User: The target is a bacterial HicB family protein: MKEYKGYTATIEVADDVLHGEIIGIRDVVTFEADSIPELQRAFEDSVDDYLEFCASEGVKPGKSFSGQFIIRTTPDLHRRVHSAAATAGESVNAWVAQILERETVK

The starting nanobody, numbered sequentially along its chain, is: QVQLAESGGGLVQPGGSLRLSCSASGGFFAARTFGWYRQAPGKQRELVASIEAGIERKTNYADSVKGRFTISRDNVEKRVYLEMNNLKPEDTAVYYCNAEIMDKDYWGQGTQVTVSS

Predicted structure:
């Protein structure tokens, strides 16, 4: 899916229908269509509806990616990550972020 | 502002059928869950059927209506339906459309279904 107003969506196919869901937000926003061009339009319409709904309710719309998230892991892995960052002379945040960058670059 | 409007209620003979429709206006339709509830005089409002968002469109039905009622949703037309078949006098109630949007429940005003000879 093409990004629209800072939102992205996943696509799944079932029963000859294309299903989409906006990702990276807490709220549930889904849409569907019979073709890829129709799905892109349905996606964009759903984003606009979501934003209008949030405005009318006085609620701040969810943002797909703030750059912050929490990872729950084991005490042992936490300890190993802390030691690796210290060995590298970096903060845990910096060390983890560069690894995530490396692993997610195409 | 979200507004849910039910239609399709009325008087029907036992064994008959009705199709309830719920439209959402003034906003966002892609709710986590849509449902139909009913309330008979002197009773608590009870869930009749629900349908979830997502590819599976998971449905849930009250035992008393399984095999007779079908819930469905049309995200393009922004409608939720309740197909009621083989209606019985005990199905007589006010039927309410419900939507769970952003952890809040929204309700329609209700439509009367009366099953009587």
């Amino acid at each position: 899916m093409k990004e629209y107003k800072g939102y992205t969506a996943t696509i799944e196919v079932a029963d000859d229908v294309l299903h989409g869901e906006i990702i990276g937000i807490r709220d549930v926003v889904t849409f569907e269509a019979d073709s890829i061009p129709e799905l892109q339009r349905a996606f964009e319409d759903s984003v606009d509806d979501y934003l209008e709904f949030c405005a009318s309710e006085g609620v701040k719309p969810g943002k797909s990616f703030s750059g912050q998230f929490i990872i729950r892991t084991t005490p042992d892995l936490h300890r190993r990550v802390h030691s690796a960052a210290a060995t590298a002379g970096e903060s845990v945040n910096a060390w983890v972020a560069q690894i995530l960058e490396r692993e997610t670059v195409k | 502002q979200v507004q849910l409007a039910e239609s399709g209620g009325g008087l029907v003979q036992p064994g008959g059928s009705l199709r309830l429709s719920c439209s959402a206006s003034g906003g966002f339709f892609a709710a986590r869950t849509f449902g139909w509830y009913r309330q008979a005089p002197g009773k608590q409002r009870e869930l009749v059927a629900s349908i979830e968002a997502g590819i599976e469109r998971k449905t849930n039905y009250a035992d008393s209506v399984k095999g007779r009622f079908t819930i469905s949703r049309d995200n393009v037309e922004k409608r939720v339906y309740l197909e009621m078949n083989n209606l019985k006098p005990e199905d007589t109630a006010v039927y309410y459309c419900n939507a769970e949007i952003m952890d809040k429940d929204y309700w329609g005003q209700g439509t009367q279904v009366t099953v009587s000879s």

Model: The structures and the effects on binding are all computed predictions, not measurements.

User: What is the expected effect of I55A on binding?

Model: It is expected to have essentially none, so the starting design stays. In CDR2, alanine still packs on the target's Glu12 and His19, suggesting isoleucine's extra bulk adds little.

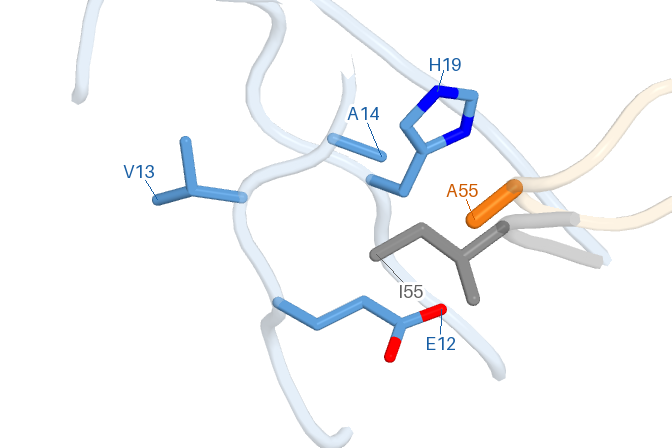
I55A beside target Glu12 and His19, with the old side chain gray, the new one orange and target residues blue. Only one of the repeated predictions is pictured each time, with dashes for its possible hydrogen bonds; the description keeps to bonds found in a majority of the models.

User: Would A30R, I101G and D103G strengthen the binder's grip?

Model: No, the predicted grip weakens. In CDR3, glycine removes the side chain that packed on target Phe53, while in CDR1, arginine brings a charge near target Val28 and Val29. Either could hurt, but the mutant has no reliable pose to inspect.

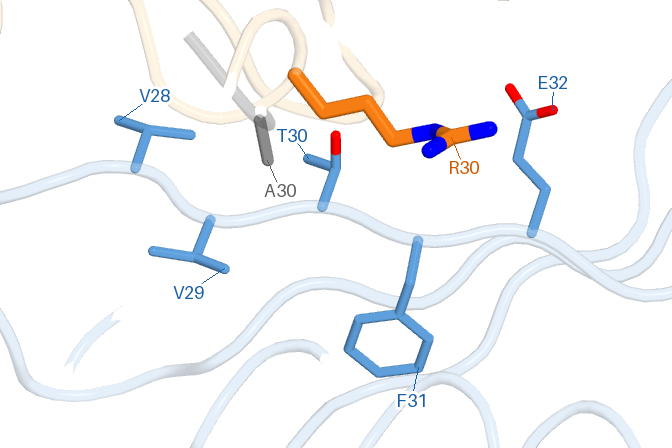
A30R near target Val28 and Val29.

User: Can F28Q, F29H and A30M be regarded as beneficial?

Model: Yes, they are predicted to help, and this becomes the best design so far. In CDR1, Gln28 loses a faint contact, but His29, where phenylalanine made no steady contact, hydrogen-bonds to target Asp49 and the backbone of target Thr30. Met30 reaches the target's Tyr50 and Phe53, which alanine did not. The new polar and hydrophobic contacts may both contribute.

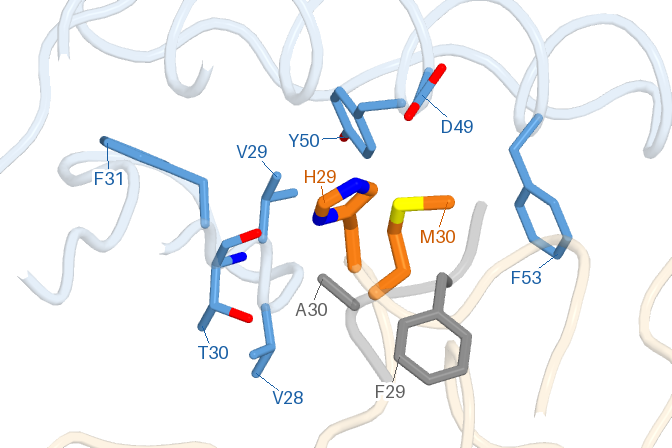
F29H and A30M near target Thr30, Asp49, Tyr50 and Phe53.

User: What should G27N, A31D and G54P do to binding?

Model: They are expected to diminish it greatly. The original residues only graze the target, and no dependable pose emerges. Replacing two flexible glycines might strain the loops, and the binder's Asp31 would put a charge by hydrophobic target Val28.

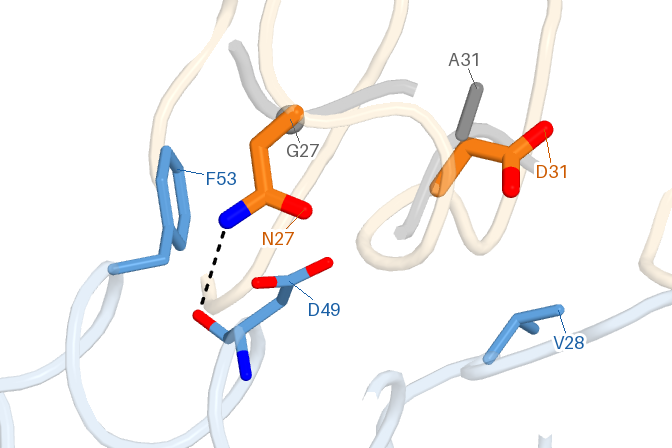
G27N and A31D near target Val28, Asp49 and Phe53.

User: Would A31S, R32I and D103E tighten the grip?

Model: No, the modelled grip is far weaker. They alter the binder's Arg32, which packs on target Val28, and Asp103, which forms a salt bridge with target Arg26. With the mutant's placement uncertain, the cause is unclear.

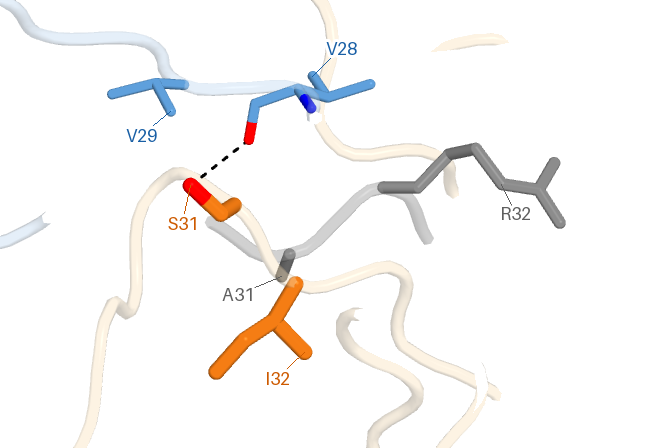
A31S and R32I beside target Val28 and Val29.

User: Are I101W, D103F and Y106H beneficial?

Model: No, they are predicted to be very detrimental, and leave no trustworthy pose. In CDR3, tryptophan may be too large for Ile101's place against target Phe53, and phenylalanine cannot form the salt bridge to target Arg26.

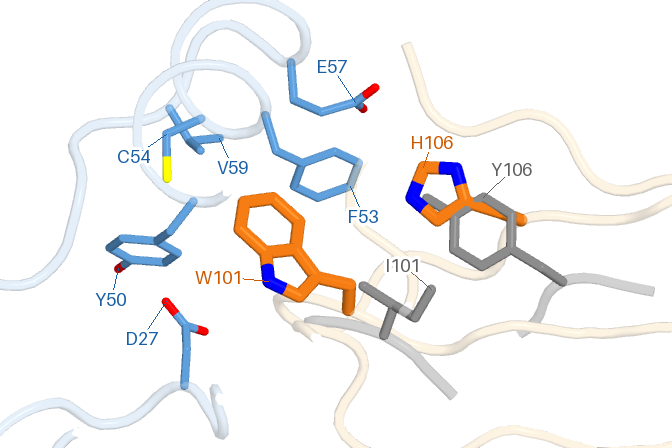
I101W and Y106H near target Phe53 and Glu57.

User: What is expected from G27S, I55F and I101P?

Model: They are expected to diminish binding. The pose is unresolved, but the binder's Phe55 could crowd target Glu12 and His19, and proline could distort CDR3 where it meets target Phe53.

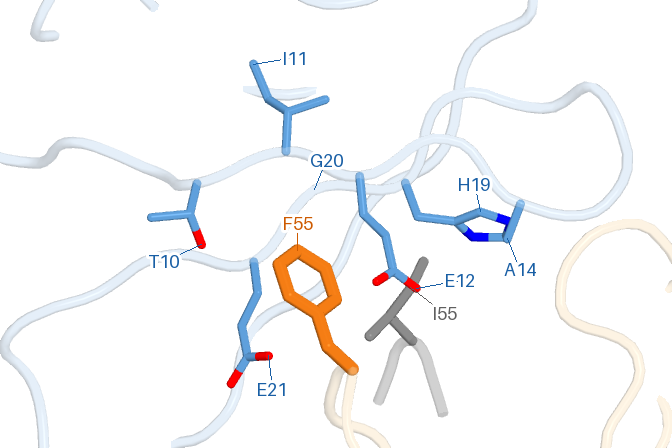
I55F near target Glu12, Ala14 and His19.

User: Would G27N, M30L and D103F strengthen the grip?

Model: No, predicted binding stays roughly where it was, and they are not kept. The binder's Leu30 preserves the packing on target Tyr50 and Phe53, and its Asn27 also rests on Phe53. Asp103's salt bridge and one His29 hydrogen bond to the target's Thr30 backbone disappear, so they are either dispensable or compensated for.

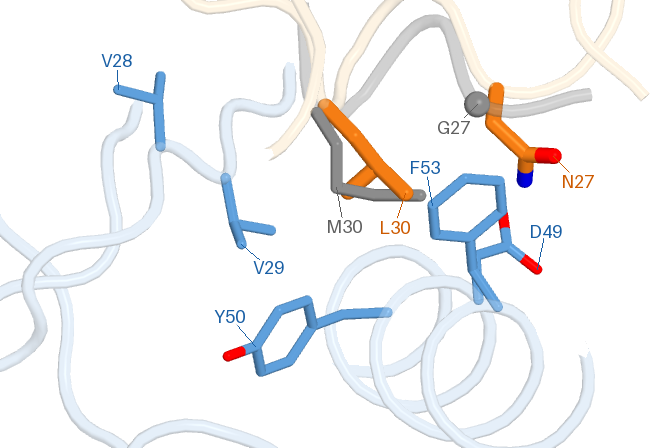
M30L and G27N near target Val29, Tyr50 and Phe53.

User: Can G27N, M102W and Y106F be considered helpful?

Model: No, they are predicted to be detrimental, with no convincing pose. G27N was just tolerated in another combination, so suspicion falls on CDR3, where tryptophan may not fit Met102's spot against target Asp27 and Phe53.

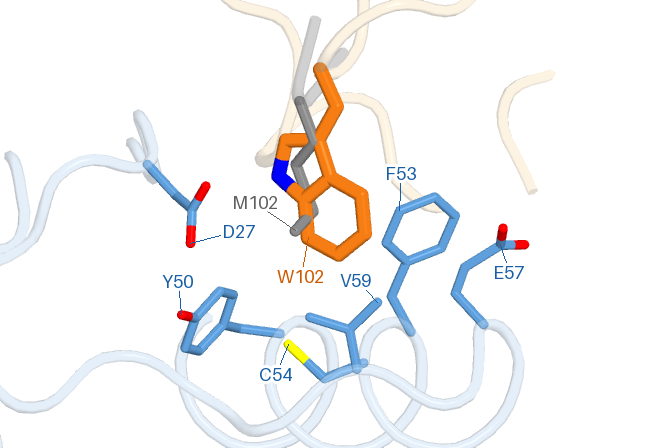
M102W near target Asp27, Tyr50 and Phe53.

User: What is the expected effect of I55A on the best design so far?

Model: This time it is expected to enhance binding, and it is carried forward. Alanine gives up contact with target Ala14, keeps Glu12 and His19, and adds a hydrogen bond from its backbone to His19. Framework Arg73 also gains a salt bridge with target Glu32. The smaller side chain may let CDR2 settle closer, a benefit that apparently depends on the remodelled CDR1.

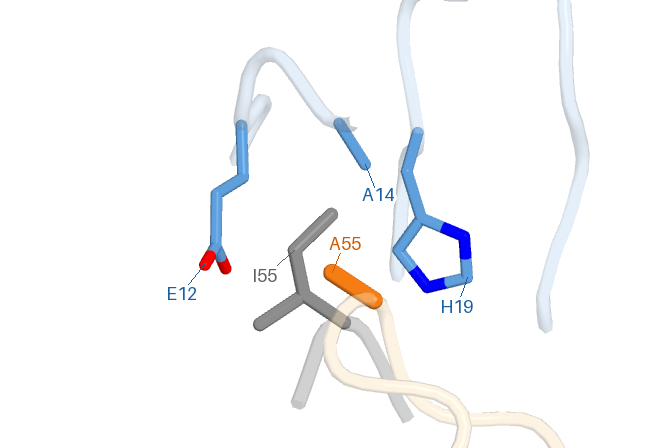
I55A beside target Glu12, Ala14 and His19.

User: Would G27P, R32T and G54K improve the grip?

Model: No, the predicted grip is much weaker. Yet the binder's Pro27 packs on target Phe53, Thr32 keeps contact with target Val28, and Lys54 gains a salt bridge with target Glu21. These contacts do not explain the loss.

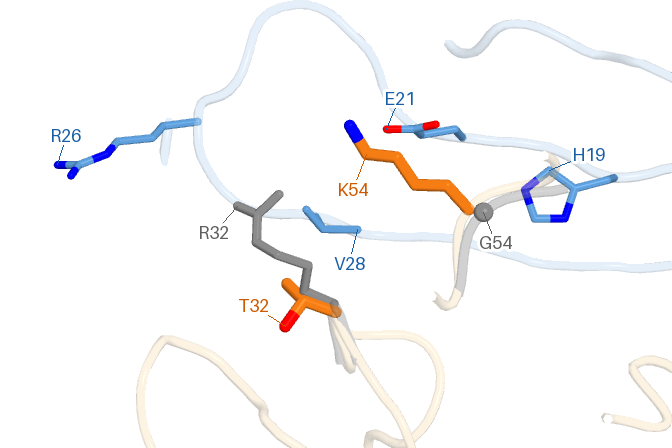
R32T and G54K near target Glu21 and Val28.

User: Are Q28F, M30V and T33I beneficial?

Model: Yes, they are predicted to be, giving a new best design so far. The binder's Val30 keeps methionine's packing on target Asp49, Tyr50 and Phe53, while Ile33 makes no steady contact. The backbones of binder Gly27, His29 and the restored Phe28 now all hydrogen-bond to Asp49, although Arg73's salt bridge goes. CDR1 seems better seated against this helix, but no single mutation can take the credit.

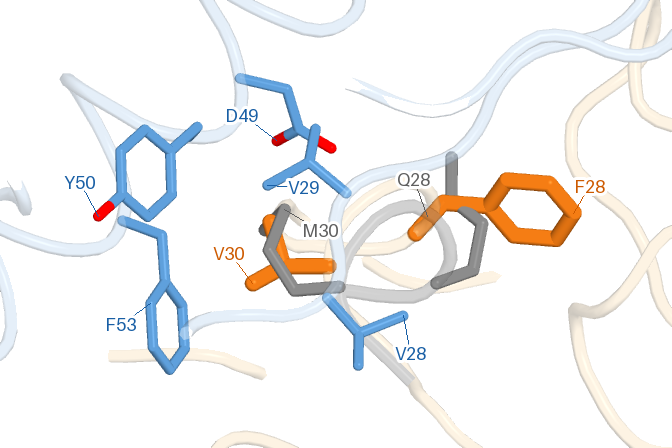
M30V and Q28F near target Asp49, Tyr50 and Phe53.

User: What should Y106F do to binding?

Model: It is expected to make little difference and is not kept. This CDR3 ring still packs on target Phe53 and trades a hydrogen bond to target Glu57 for packing, so the hydroxyl looks optional.

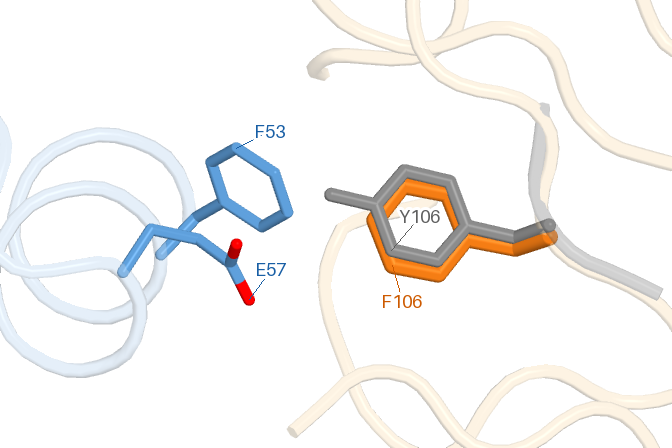
Y106F beside target Phe53 and Glu57.

User: Would I33T, F34M and R57K strengthen the grip?

Model: No, modelled binding stays about level, so the best design so far stands. Binder positions 33 and 34 have no steady target contact either way, and in CDR2, lysine preserves arginine's salt bridge with target Glu32.

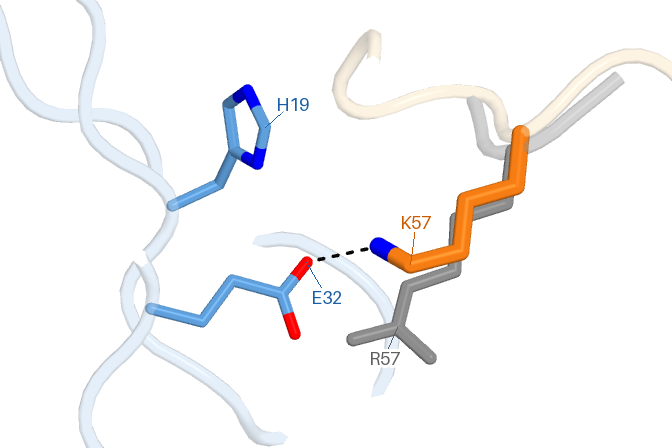
R57K near target His19 and Glu32.

User: Can G27S, V30I and I101R be regarded as beneficial?

Model: No, they are predicted to be highly detrimental. The binder's Ile30 and Arg101 keep their predecessors' packing partners, but all three CDR1 backbone hydrogen bonds to target Asp49 vanish. Added bulk at binder position 27 or 30 may displace the loop.

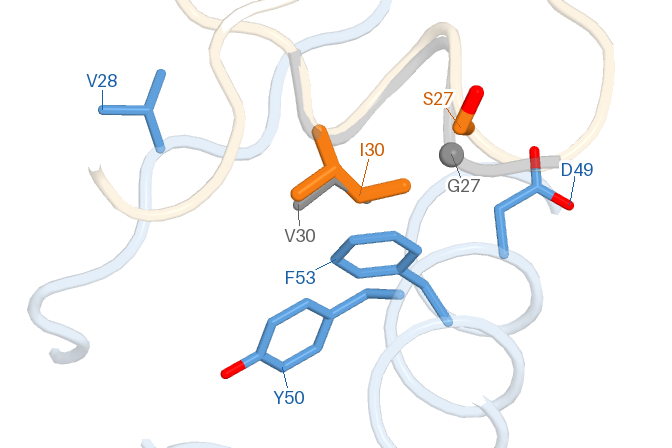
V30I and G27S near target Asp49, Tyr50 and Phe53.

User: What is the expected effect of M102R?

Model: It is expected to diminish binding. Arginine gains a salt bridge with target Asp27 but loses methionine's packing on target Tyr50 and Phe53. Covering those aromatic rings appears to be worth more than the charge pair.

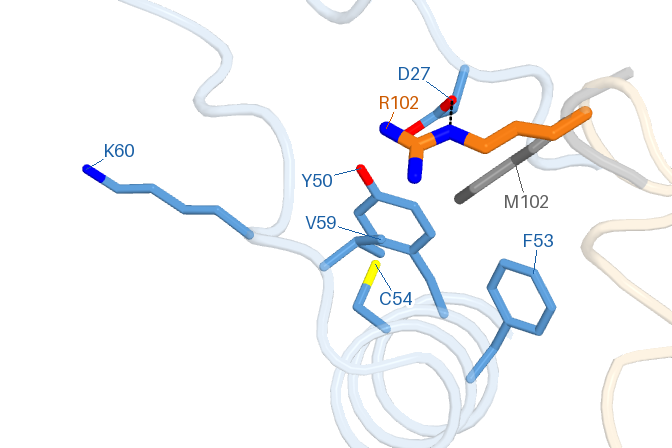
M102R near target Asp27, Tyr50 and Phe53.

User: Would H29S strengthen the grip?

Model: No, the predicted grip weakens. Serine keeps the main-chain hydrogen bonds and adds one to target Asp49, but loses histidine's side-chain bond to the backbone of target Thr30. The binder's Val30 also loses contact with Asp49. Histidine's longer reach may help hold the loop between the target's strand and helix.

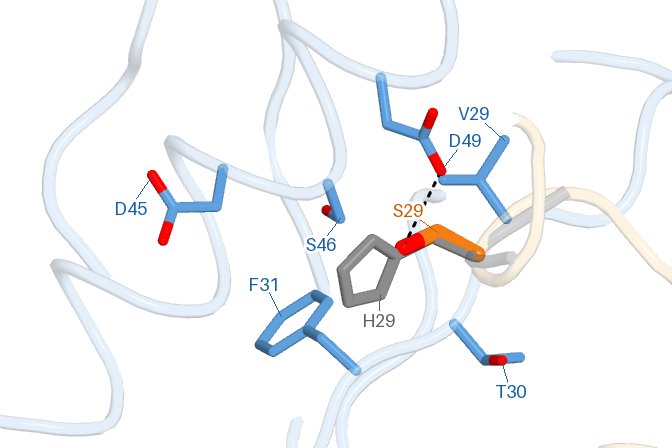
H29S near target Thr30, Ser46 and Asp49.

User: Are V30A, G54L and Y106I helpful?

Model: No, they are predicted to be very harmful. The binder's Ala30 no longer reaches target Phe53, Ile106 loses both Phe53 and Glu57, and Leu54 only brushes the target. Stripping two contacts from Phe53 is a plausible cause.

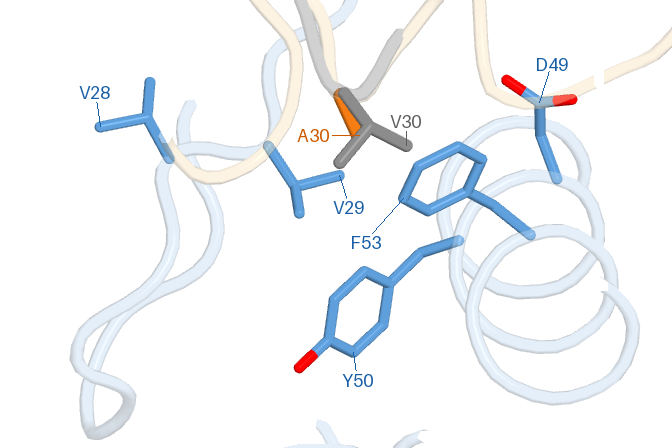
V30A near target Asp49, Tyr50 and Phe53.

User: What is expected from G26E, I101G and K104R?

Model: They are expected to diminish binding sharply. The binder's Glu26 gains a hydrogen bond to target Ser56, and Arg104 keeps the salt bridge with target Glu57, but Gly101 loses contact with target Phe53. That lost packing may be responsible, as may an added negative charge near target Asp49.

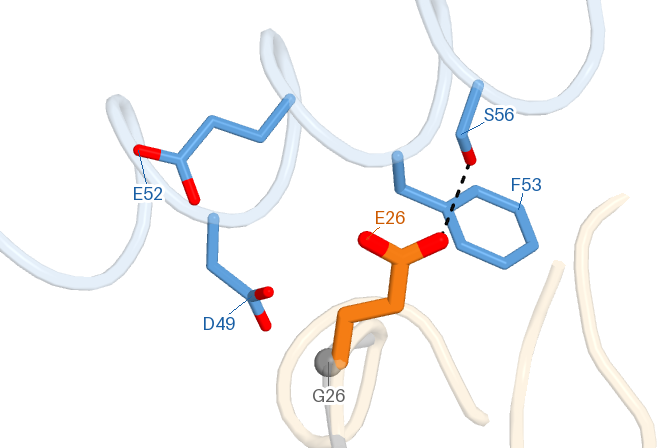
G26E near target Asp49, Glu52 and Ser56.

User: Which design is best overall?

Model: It is the one carrying F29H, A30V, T33I and I55A relative to the start. It is predicted to bind far better, with a confidently modelled interface: QVQLAESGGGLVQPGGSLRLSCSASGGFHVARIFGWYRQAPGKQRELVASIEAGAERKTNYADSVKGRFTISRDNVEKRVYLEMNNLKPEDTAVYYCNAEIMDKDYWGQGTQVTVSS

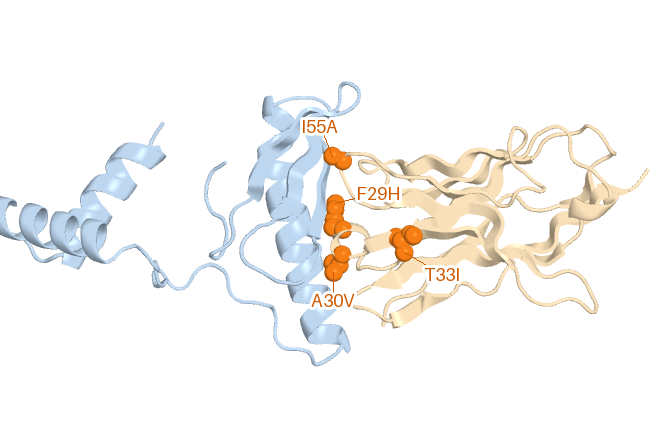
The final complex, with the target pale blue, the binder pale orange and side chains that differ from the start as orange spheres.

User: What does this target want from a binder?

Model: The predictions favor hydrophobic cover for the target's Tyr50 and Phe53: valine, leucine or methionine at binder position 30, Ile101, Met102, and tyrosine or phenylalanine at 106. They also favor a CDR1 backbone that hydrogen-bonds to target Asp49, with the binder's His29 reaching the backbone of target Thr30. Alongside that CDR1, CDR2 does better with a small alanine at 55 against target His19. Positive side chains at binder positions 57 and 104 pair with target Glu32 and Glu57.

The predictions argue against trading aromatic contacts for a salt bridge at binder position 102, or shortening His29 to serine. Every mutant replacing the binder's Ile101 or Gly54 also fares worse, so those swaps are best avoided, though none is tested alone.